The target was a plasmid stabilization protein from Methylococcaceae.

Target sequence: MTKPVRVRPLADTEIDALADYIARDNPHAALRFLEATQQTFDRIREQPGIGSRRYAHLPMLSGLRFWPVEGFEKHLVFYLERENHIDVLRVLHSARNVPMILLNEE

Starting nanobody, numbered sequentially along the chain: QVQLQESGGGLVQAGGSLRLSCAGSGRIISRSGVAWFRQAPGKEREFVSSIGKRGGRTVYRDSVKGRFTIARDNAANAVYLQMNSLKPEDTAVYYCAAWPFSEGRKYWGQGTQVTVSS

Structure prediction before any mutation:
Amino acid sequence: MTKPVRVRPLADTEIDALADYIARDNPHAALRFLEATQQTFDRIREQPGIGSRRYAHLPMLSGLRFWPVEGFEKHLVFYLERENHIDVLRVLHSARNVPMILLNEE
Amino acid sequence: QVQLQESGGGLVQAGGSLRLSCAGSGRIISRSGVAWFRQAPGKEREFVSSIGKRGGRTVYRDSVKGRFTIARDNAANAVYLQMNSLKPEDTAVYYCAAWPFSEGRKYWGQGTQVTVSS
């Protein structure tokens, strides 16, 4: 039985902002991004262990994994597997300073 | 039960106006970006307009820019599409869709018919 996905408010805001940014150039791509993000959450729910642990060595980020939005490889979904759910913490563009952003929760 | 419901469609002469509404149960509209799509008989469903969850960054299909305006009303838990200067080519069933990512679901309305006569 797969665990439900819970999306934190900041991640939800980030998805919305990314979709709006994409839509300024290509409205259809923004819709595909939203659909792909949902599909990526489904993939993670089915196999929580697929995500990279590149940042999990940092004390405040223990257990952190990430996986790219399928078809939008520069957009990364950061998540933790909790006891009863998958906790989606952030959705970020990979060109940003990811370690700095993850350690600054605002 | 339907989670989103469109209304405001109908028959109008070319050059006329209609306002479509997309209303949702619960707080689905206030938690979602919303988009309008349309589908004419025998054609693919096509994007019309979208609005972000917080109301900014509206987007329009090129063929409707300047004629259609999307807006949200948080108090009414609704999104509107104001359609002015309507043309026969705007004839279609119009659908709204919402993405409340906190729920992990996408929602569609059942559609409302817009018919523009010359």

All structures, and all judgments of whether a mutation helped, hurt or spared binding, were computed rather than measured.

## Mutant 1

Val59Asn put a polar amide in CDR2 of the starting nanobody, which had no reliable pose from which to read contacts. The predicted effect was negative. The mutant also lacked a reliable pose, leaving the cause unknown.

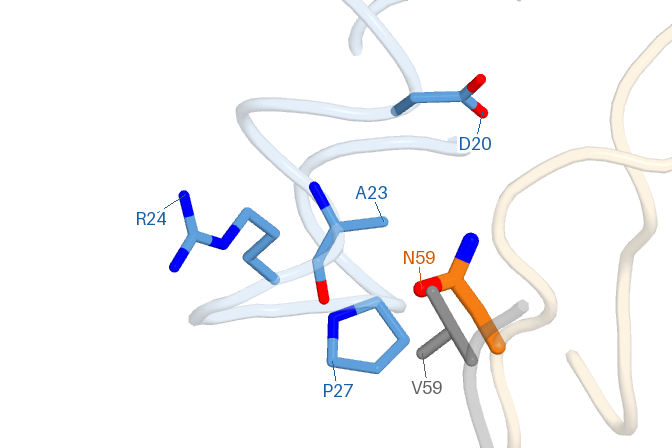
Val59Asn near target Ala23 and Pro27, with the old side chain gray, the new one orange and target residues blue. In every panel, a dashed line is a polar contact in that particular model; only those that persist from model to model count as bonds in the text.

## Mutant 2

Lys53Pro removed a positive charge from CDR2, again with no known contacts to go by. Predicted affinity decreased. The pose remained uncertain and offered no explanation.

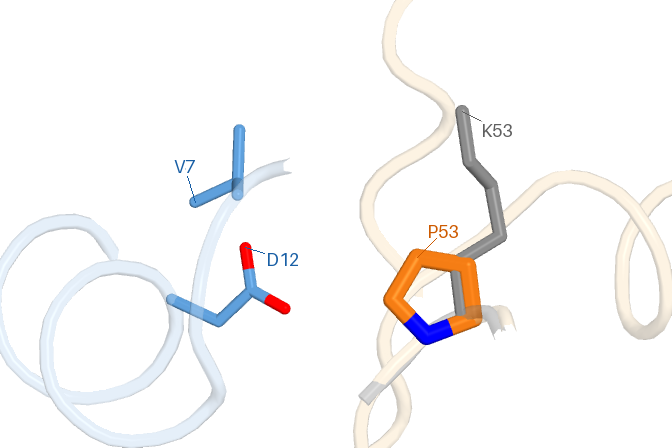
Lys53Pro near target Val7 and Asp12, with the old binder overlaid on the new pose.

## Mutant 3

Pro100Leu replaced a CDR3 proline whose contacts were likewise unknown. It was predicted to be beneficial and became the running best. The complex now had a credible pose, although Leu100 made no consistent target contact. Removing proline's backbone constraint may have let the loop position its other residues better.

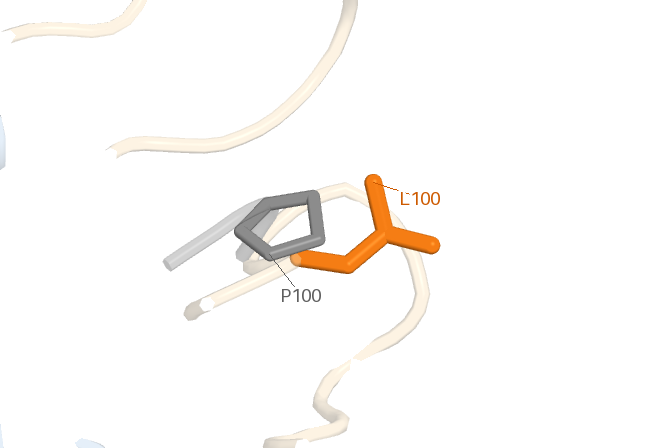
Pro100Leu, with no target residue close enough to be drawn.

## Mutant 4

Arg54Leu/Lys106Asn neutralized two residues: Arg54 in CDR2 had formed a salt bridge with target Asp16, and Lys106 in CDR3 had packed and paired with target Glu35. Predicted affinity decreased sharply, and the pose became uncertain. Lost charge pairing was a plausible cause, but the two mutations could not be separated.

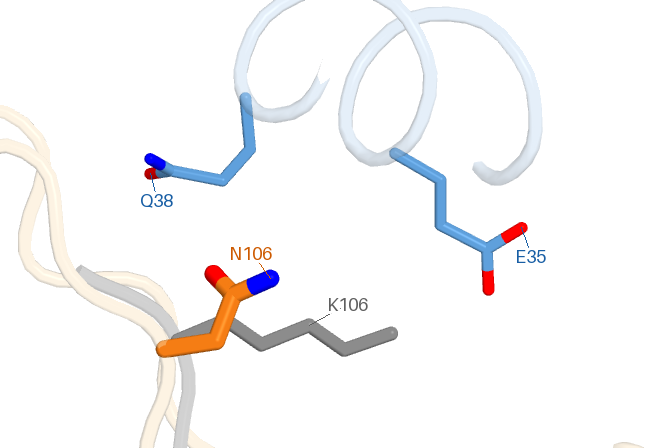
Lys106Asn near target Glu35 and Gln38.

## Mutant 5

Gly104Phe added an aromatic ring in CDR3, where the glycine backbone had hydrogen-bonded to target Gln38. This mutant was predicted to bind more weakly. No dependable pose emerged; the ring may have crowded the backbone's close approach.

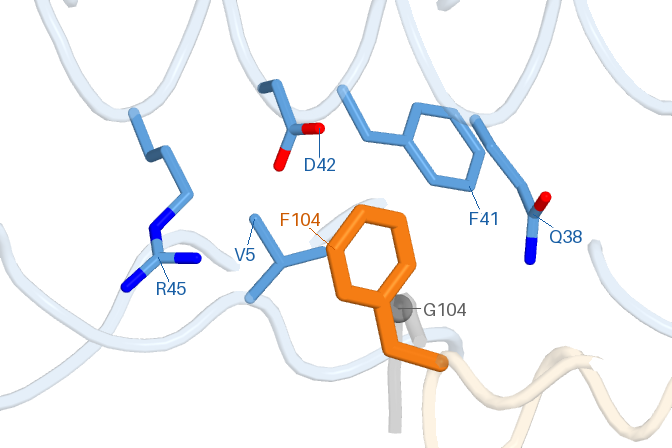
Gly104Phe near target Gln38, Phe41 and Arg45.

## Mutant 6

Arg57Lys altered a CDR2 residue that had formed salt bridges with target Asp16 and Asp20 and lain against Ala19, Asp20 and Ala23. The predicted effect was strongly negative, with no trustworthy pose. Since the charge was retained, arginine's reach and broad guanidinium group probably mattered.

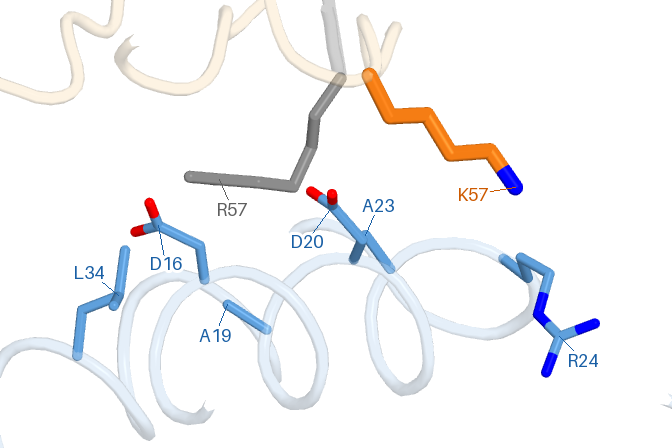
Arg57Lys near target Asp16, Ala19, Asp20 and Ala23.

## Mutant 7

Gly104Tyr placed a hydroxyl-bearing ring at the glycine bonded to target Gln38. It was predicted to be deleterious, and the binding mode was unresolved. As with phenylalanine, bulk seemed the likely problem.

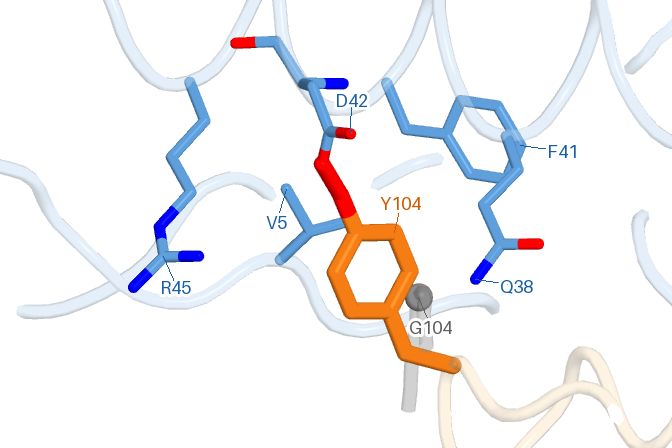
Gly104Tyr near target Gln38, Asp42 and Arg45.

## Mutant 8

Trp99Phe shrank a CDR3 aromatic that had rested on target Leu34. Predicted affinity fell steeply, and the complex could not be modelled with confidence. The site may have needed the larger indole surface or its hydrogen-bond donor.

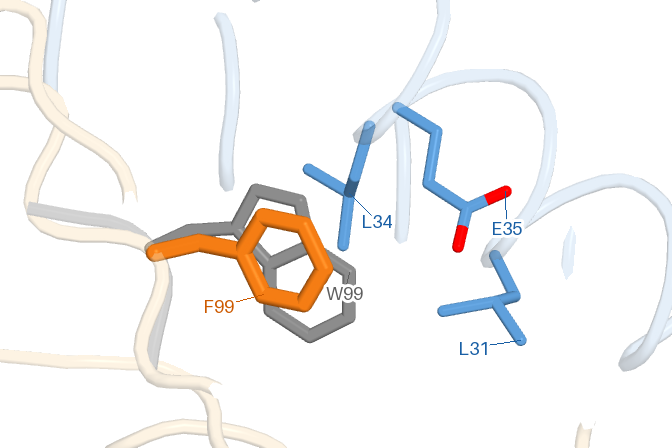
Trp99Phe near target Leu31, Leu34 and Glu35.

## Mutant 9

Lys53His/Lys106His replaced the lysines paired with target Asp12 and Glu35, respectively. The mutant was predicted to bind much more weakly and had no settled pose. Histidine, shorter and mostly uncharged, would sustain these salt bridges poorly, though each mutation's share was unknown.

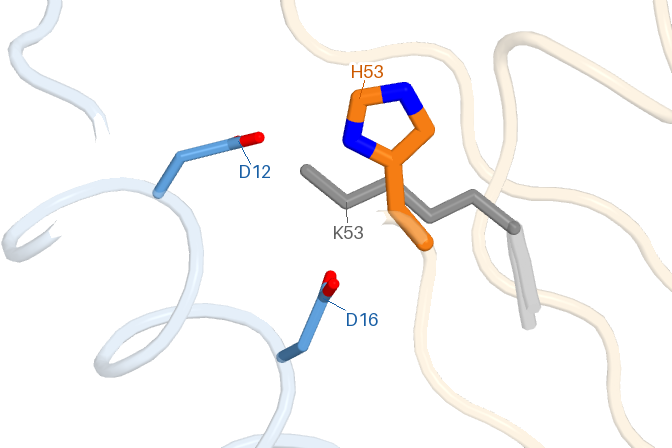
Lys53His near target Asp12 and Asp16.

## Mutant 10

Arg57Met put a long, neutral side chain in place of the arginine bridging target Asp16 and Asp20. The predicted effect was negative, and the pose was unreliable. Methionine cannot form salt bridges, yet its penalty was smaller than lysine's, so charge alone did not explain the preference for arginine.

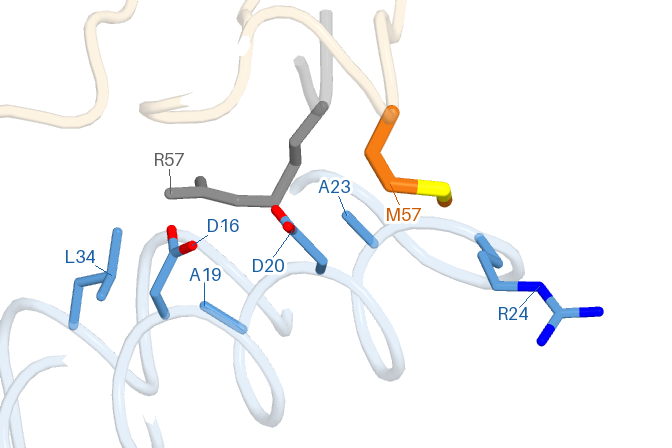
Arg57Met near target Asp16, Ala19, Asp20 and Ala23.

## Mutant 11

Val59Ile/Phe101Met changed two hydrophobic residues. Val59 had touched target Pro27, while Phe101 in CDR3 had packed against target Ile15, Leu34, Thr37, Gln38 and Phe41. Predicted affinity increased, and both mutations entered the running best. Ile59 reached target His28 as well as Pro27, whereas Met101 kept only Ile15, Thr37 and Gln38. This comparison alone could not assign the gain to either.

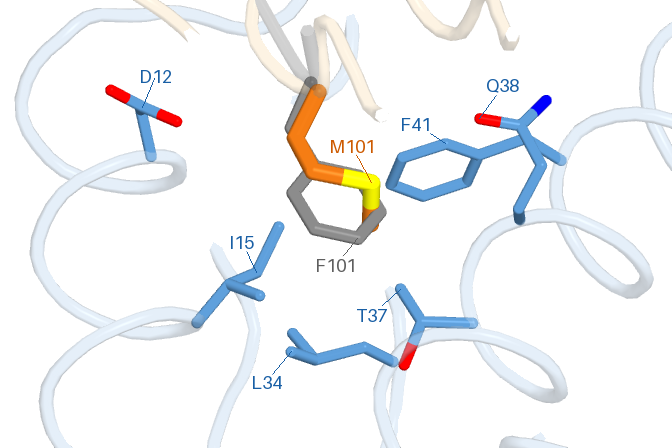
Phe101Met near target Ile15, Leu34, Thr37, Gln38 and Phe41.

## Mutant 12

Lys53Pro was tested in this new background, where the lysine had paired with target Asp12 and leaned on Asp16. It was predicted to be highly deleterious, and confidence in the pose was lost. Proline removed the charge and constrained the backbone, either of which could account for both results with this mutation.

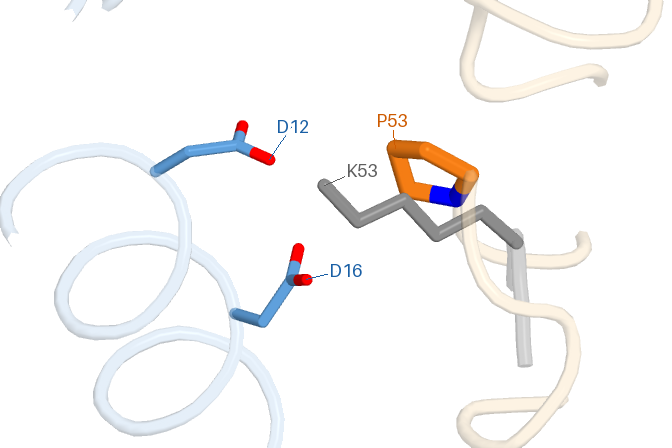
Lys53Pro near target Asp12 and Asp16.

## Mutant 13

Arg57Glu/Arg105Phe reversed the charge facing target Asp16 and Asp20 and replaced a CDR3 arginine whose backbone had hydrogen-bonded to target Gln38. A large decrease in affinity was predicted, with no credible pose. Repulsion between Glu57 and the aspartates was a likely contributor, although Arg105Phe was never tested alone.

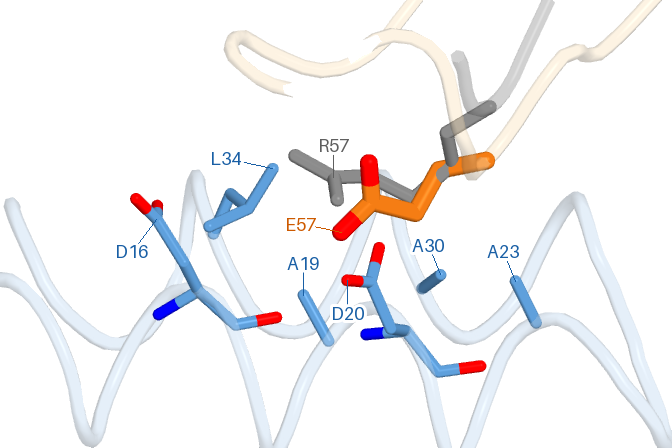
Arg57Glu near target Asp16, Ala19 and Asp20.

## Mutant 14

Met101Phe restored the original residue where methionine had contacted target Ile15, Thr37 and Gln38. The mutant was predicted to bind more tightly and became the running best. The ring regained target Leu34 and Phe41, probably filling this largely hydrophobic patch better.

Only Val59Ile now distinguished the design from mutant 3, implying that it drove the gain in mutant 11. Ile59 no longer touched target His28, however, so the contacts did not explain its advantage.

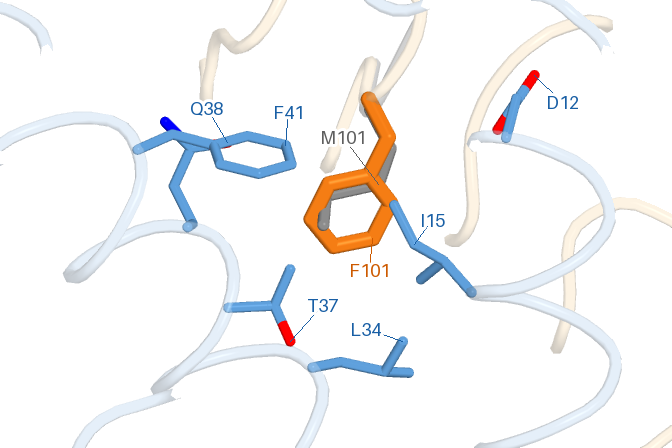
Met101Phe near target Ile15, Leu34 and Phe41.

## Mutant 15

Ser50Asp introduced an acid at a CDR2 position that had only grazed target Leu31. It was predicted to be roughly neutral and was not kept. Asp50 packed against Leu31, and the backbones of binder Lys53 and Arg54 gained hydrogen bonds to target Asp16. Meanwhile, binder Phe47 lost contact with target His28, and binder Trp99 with target Leu31. These shifts may have cancelled out.

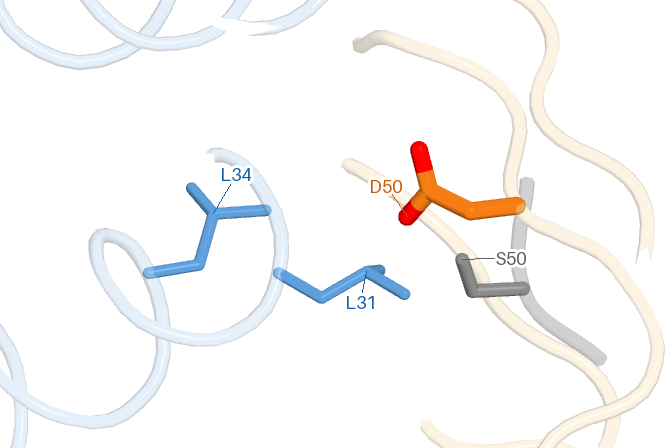
Ser50Asp near target Leu31 and Leu34.

## Mutant 16

Arg54Lys/Gly104Thr changed an arginine then paired with target Asp16 and Asp20, and the glycine whose backbone bonded to target Gln38 and Arg45. The predicted effect was markedly negative.

Lys54 only brushed Asp16, and Thr104 touched target Val5 instead of making glycine's hydrogen bonds. Binder Ser102 lost its backbone pairing with target Val7, and binder Arg105 and Lys106 lost contacts with Gln38. This suggested that a side chain at 104 displaced CDR3, consistent with the aromatic mutants, although Arg54Lys may also have contributed.

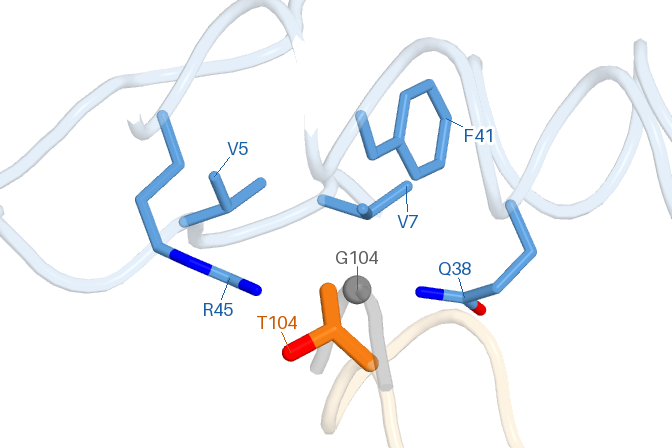
Gly104Thr near target Val5, Val7, Gln38 and Arg45.

## Mutant 17

Gly33Asn added a small amide at a CDR1 position with no persistent target contact. Predicted affinity increased greatly, making this the running best. Asn33 hydrogen-bonded to target Asp16 and packed against Leu34, while binder Arg54 gave up its salt bridge to Asp16. Asparagine apparently filled unused space while supplying a donor to the acid.

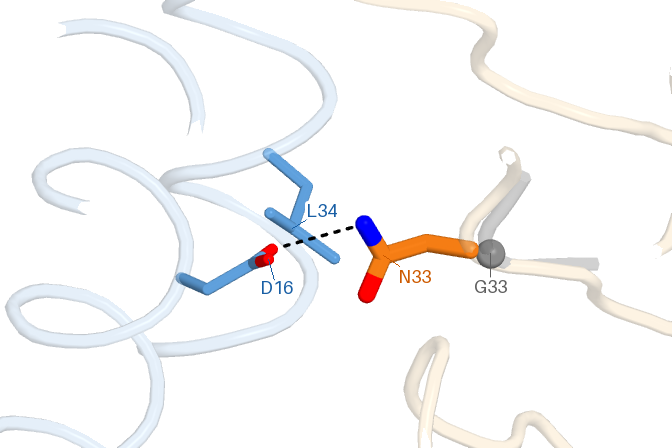
Gly33Asn near target Asp16 and Leu34.

## Mutant 18

Phe101Tyr added a hydroxyl to the ring seated among target Ile15, Leu34, Thr37, Gln38 and Phe41. Much weaker binding was predicted. Tyr101 kept that packing and hydrogen-bonded to the Leu34 backbone, but binder Arg57 lost its bond to the backbone of target Asp16. The new bond may not have repaid the cost of burying a polar group.

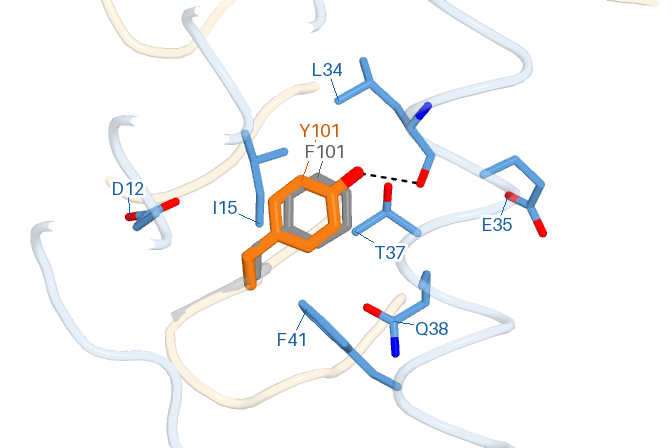
Phe101Tyr near target Ile15, Leu34 and Phe41.

## Design preferences

The best design overall was mutant 17, carrying Gly33Asn/Val59Ile/Pro100Leu. It had a confidently modelled interface and was predicted to bind far more tightly than the starting nanobody.

Final sequence: QVQLQESGGGLVQAGGSLRLSCAGSGRIISRSNVAWFRQAPGKEREFVSSIGKRGGRTIYRDSVKGRFTIARDNAANAVYLQMNSLKPEDTAVYYCAAWLFSEGRKYWGQGTQVTVSS

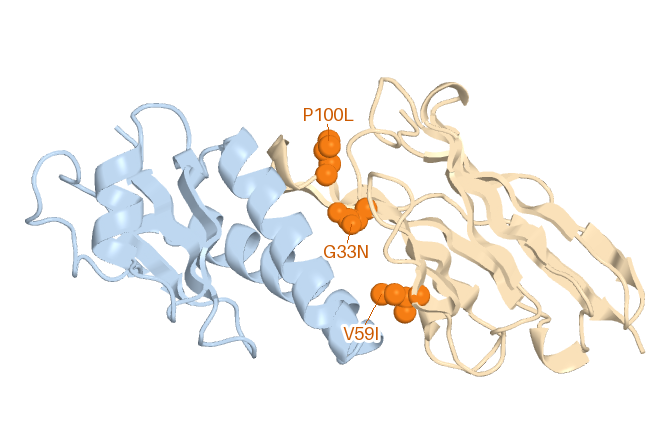
The final complex, with the target pale blue, the binder pale orange and the mutated side chains as orange spheres.

The predictions favored positive charges and hydrogen-bond donors opposite the target's acids: binder Lys53 at Asp12 and Asp16, Asn33 at Asp16, Arg57 at Asp20, and Lys106 at Glu35, although Lys106 was only changed in double mutants. At 57, arginine specifically was preferred.

Against the target's hydrophobic helical surface, they favored binder Trp99 over Leu31 and Leu34, and Phe101 among Ile15, Leu34 and Phe41. Isoleucine suited binder position 59, beside target Pro27, and leucine was preferred to proline at 100, probably for loop shape. Binder Gly104 appeared to keep the CDR3 backbone close to target Val7, Gln38 and Arg45.

The changes to avoid in the binder were a side chain at 104, a smaller ring at 99, a hydroxyl on the ring at 101, proline at 53, and loss of the basic residues at 53 and 57.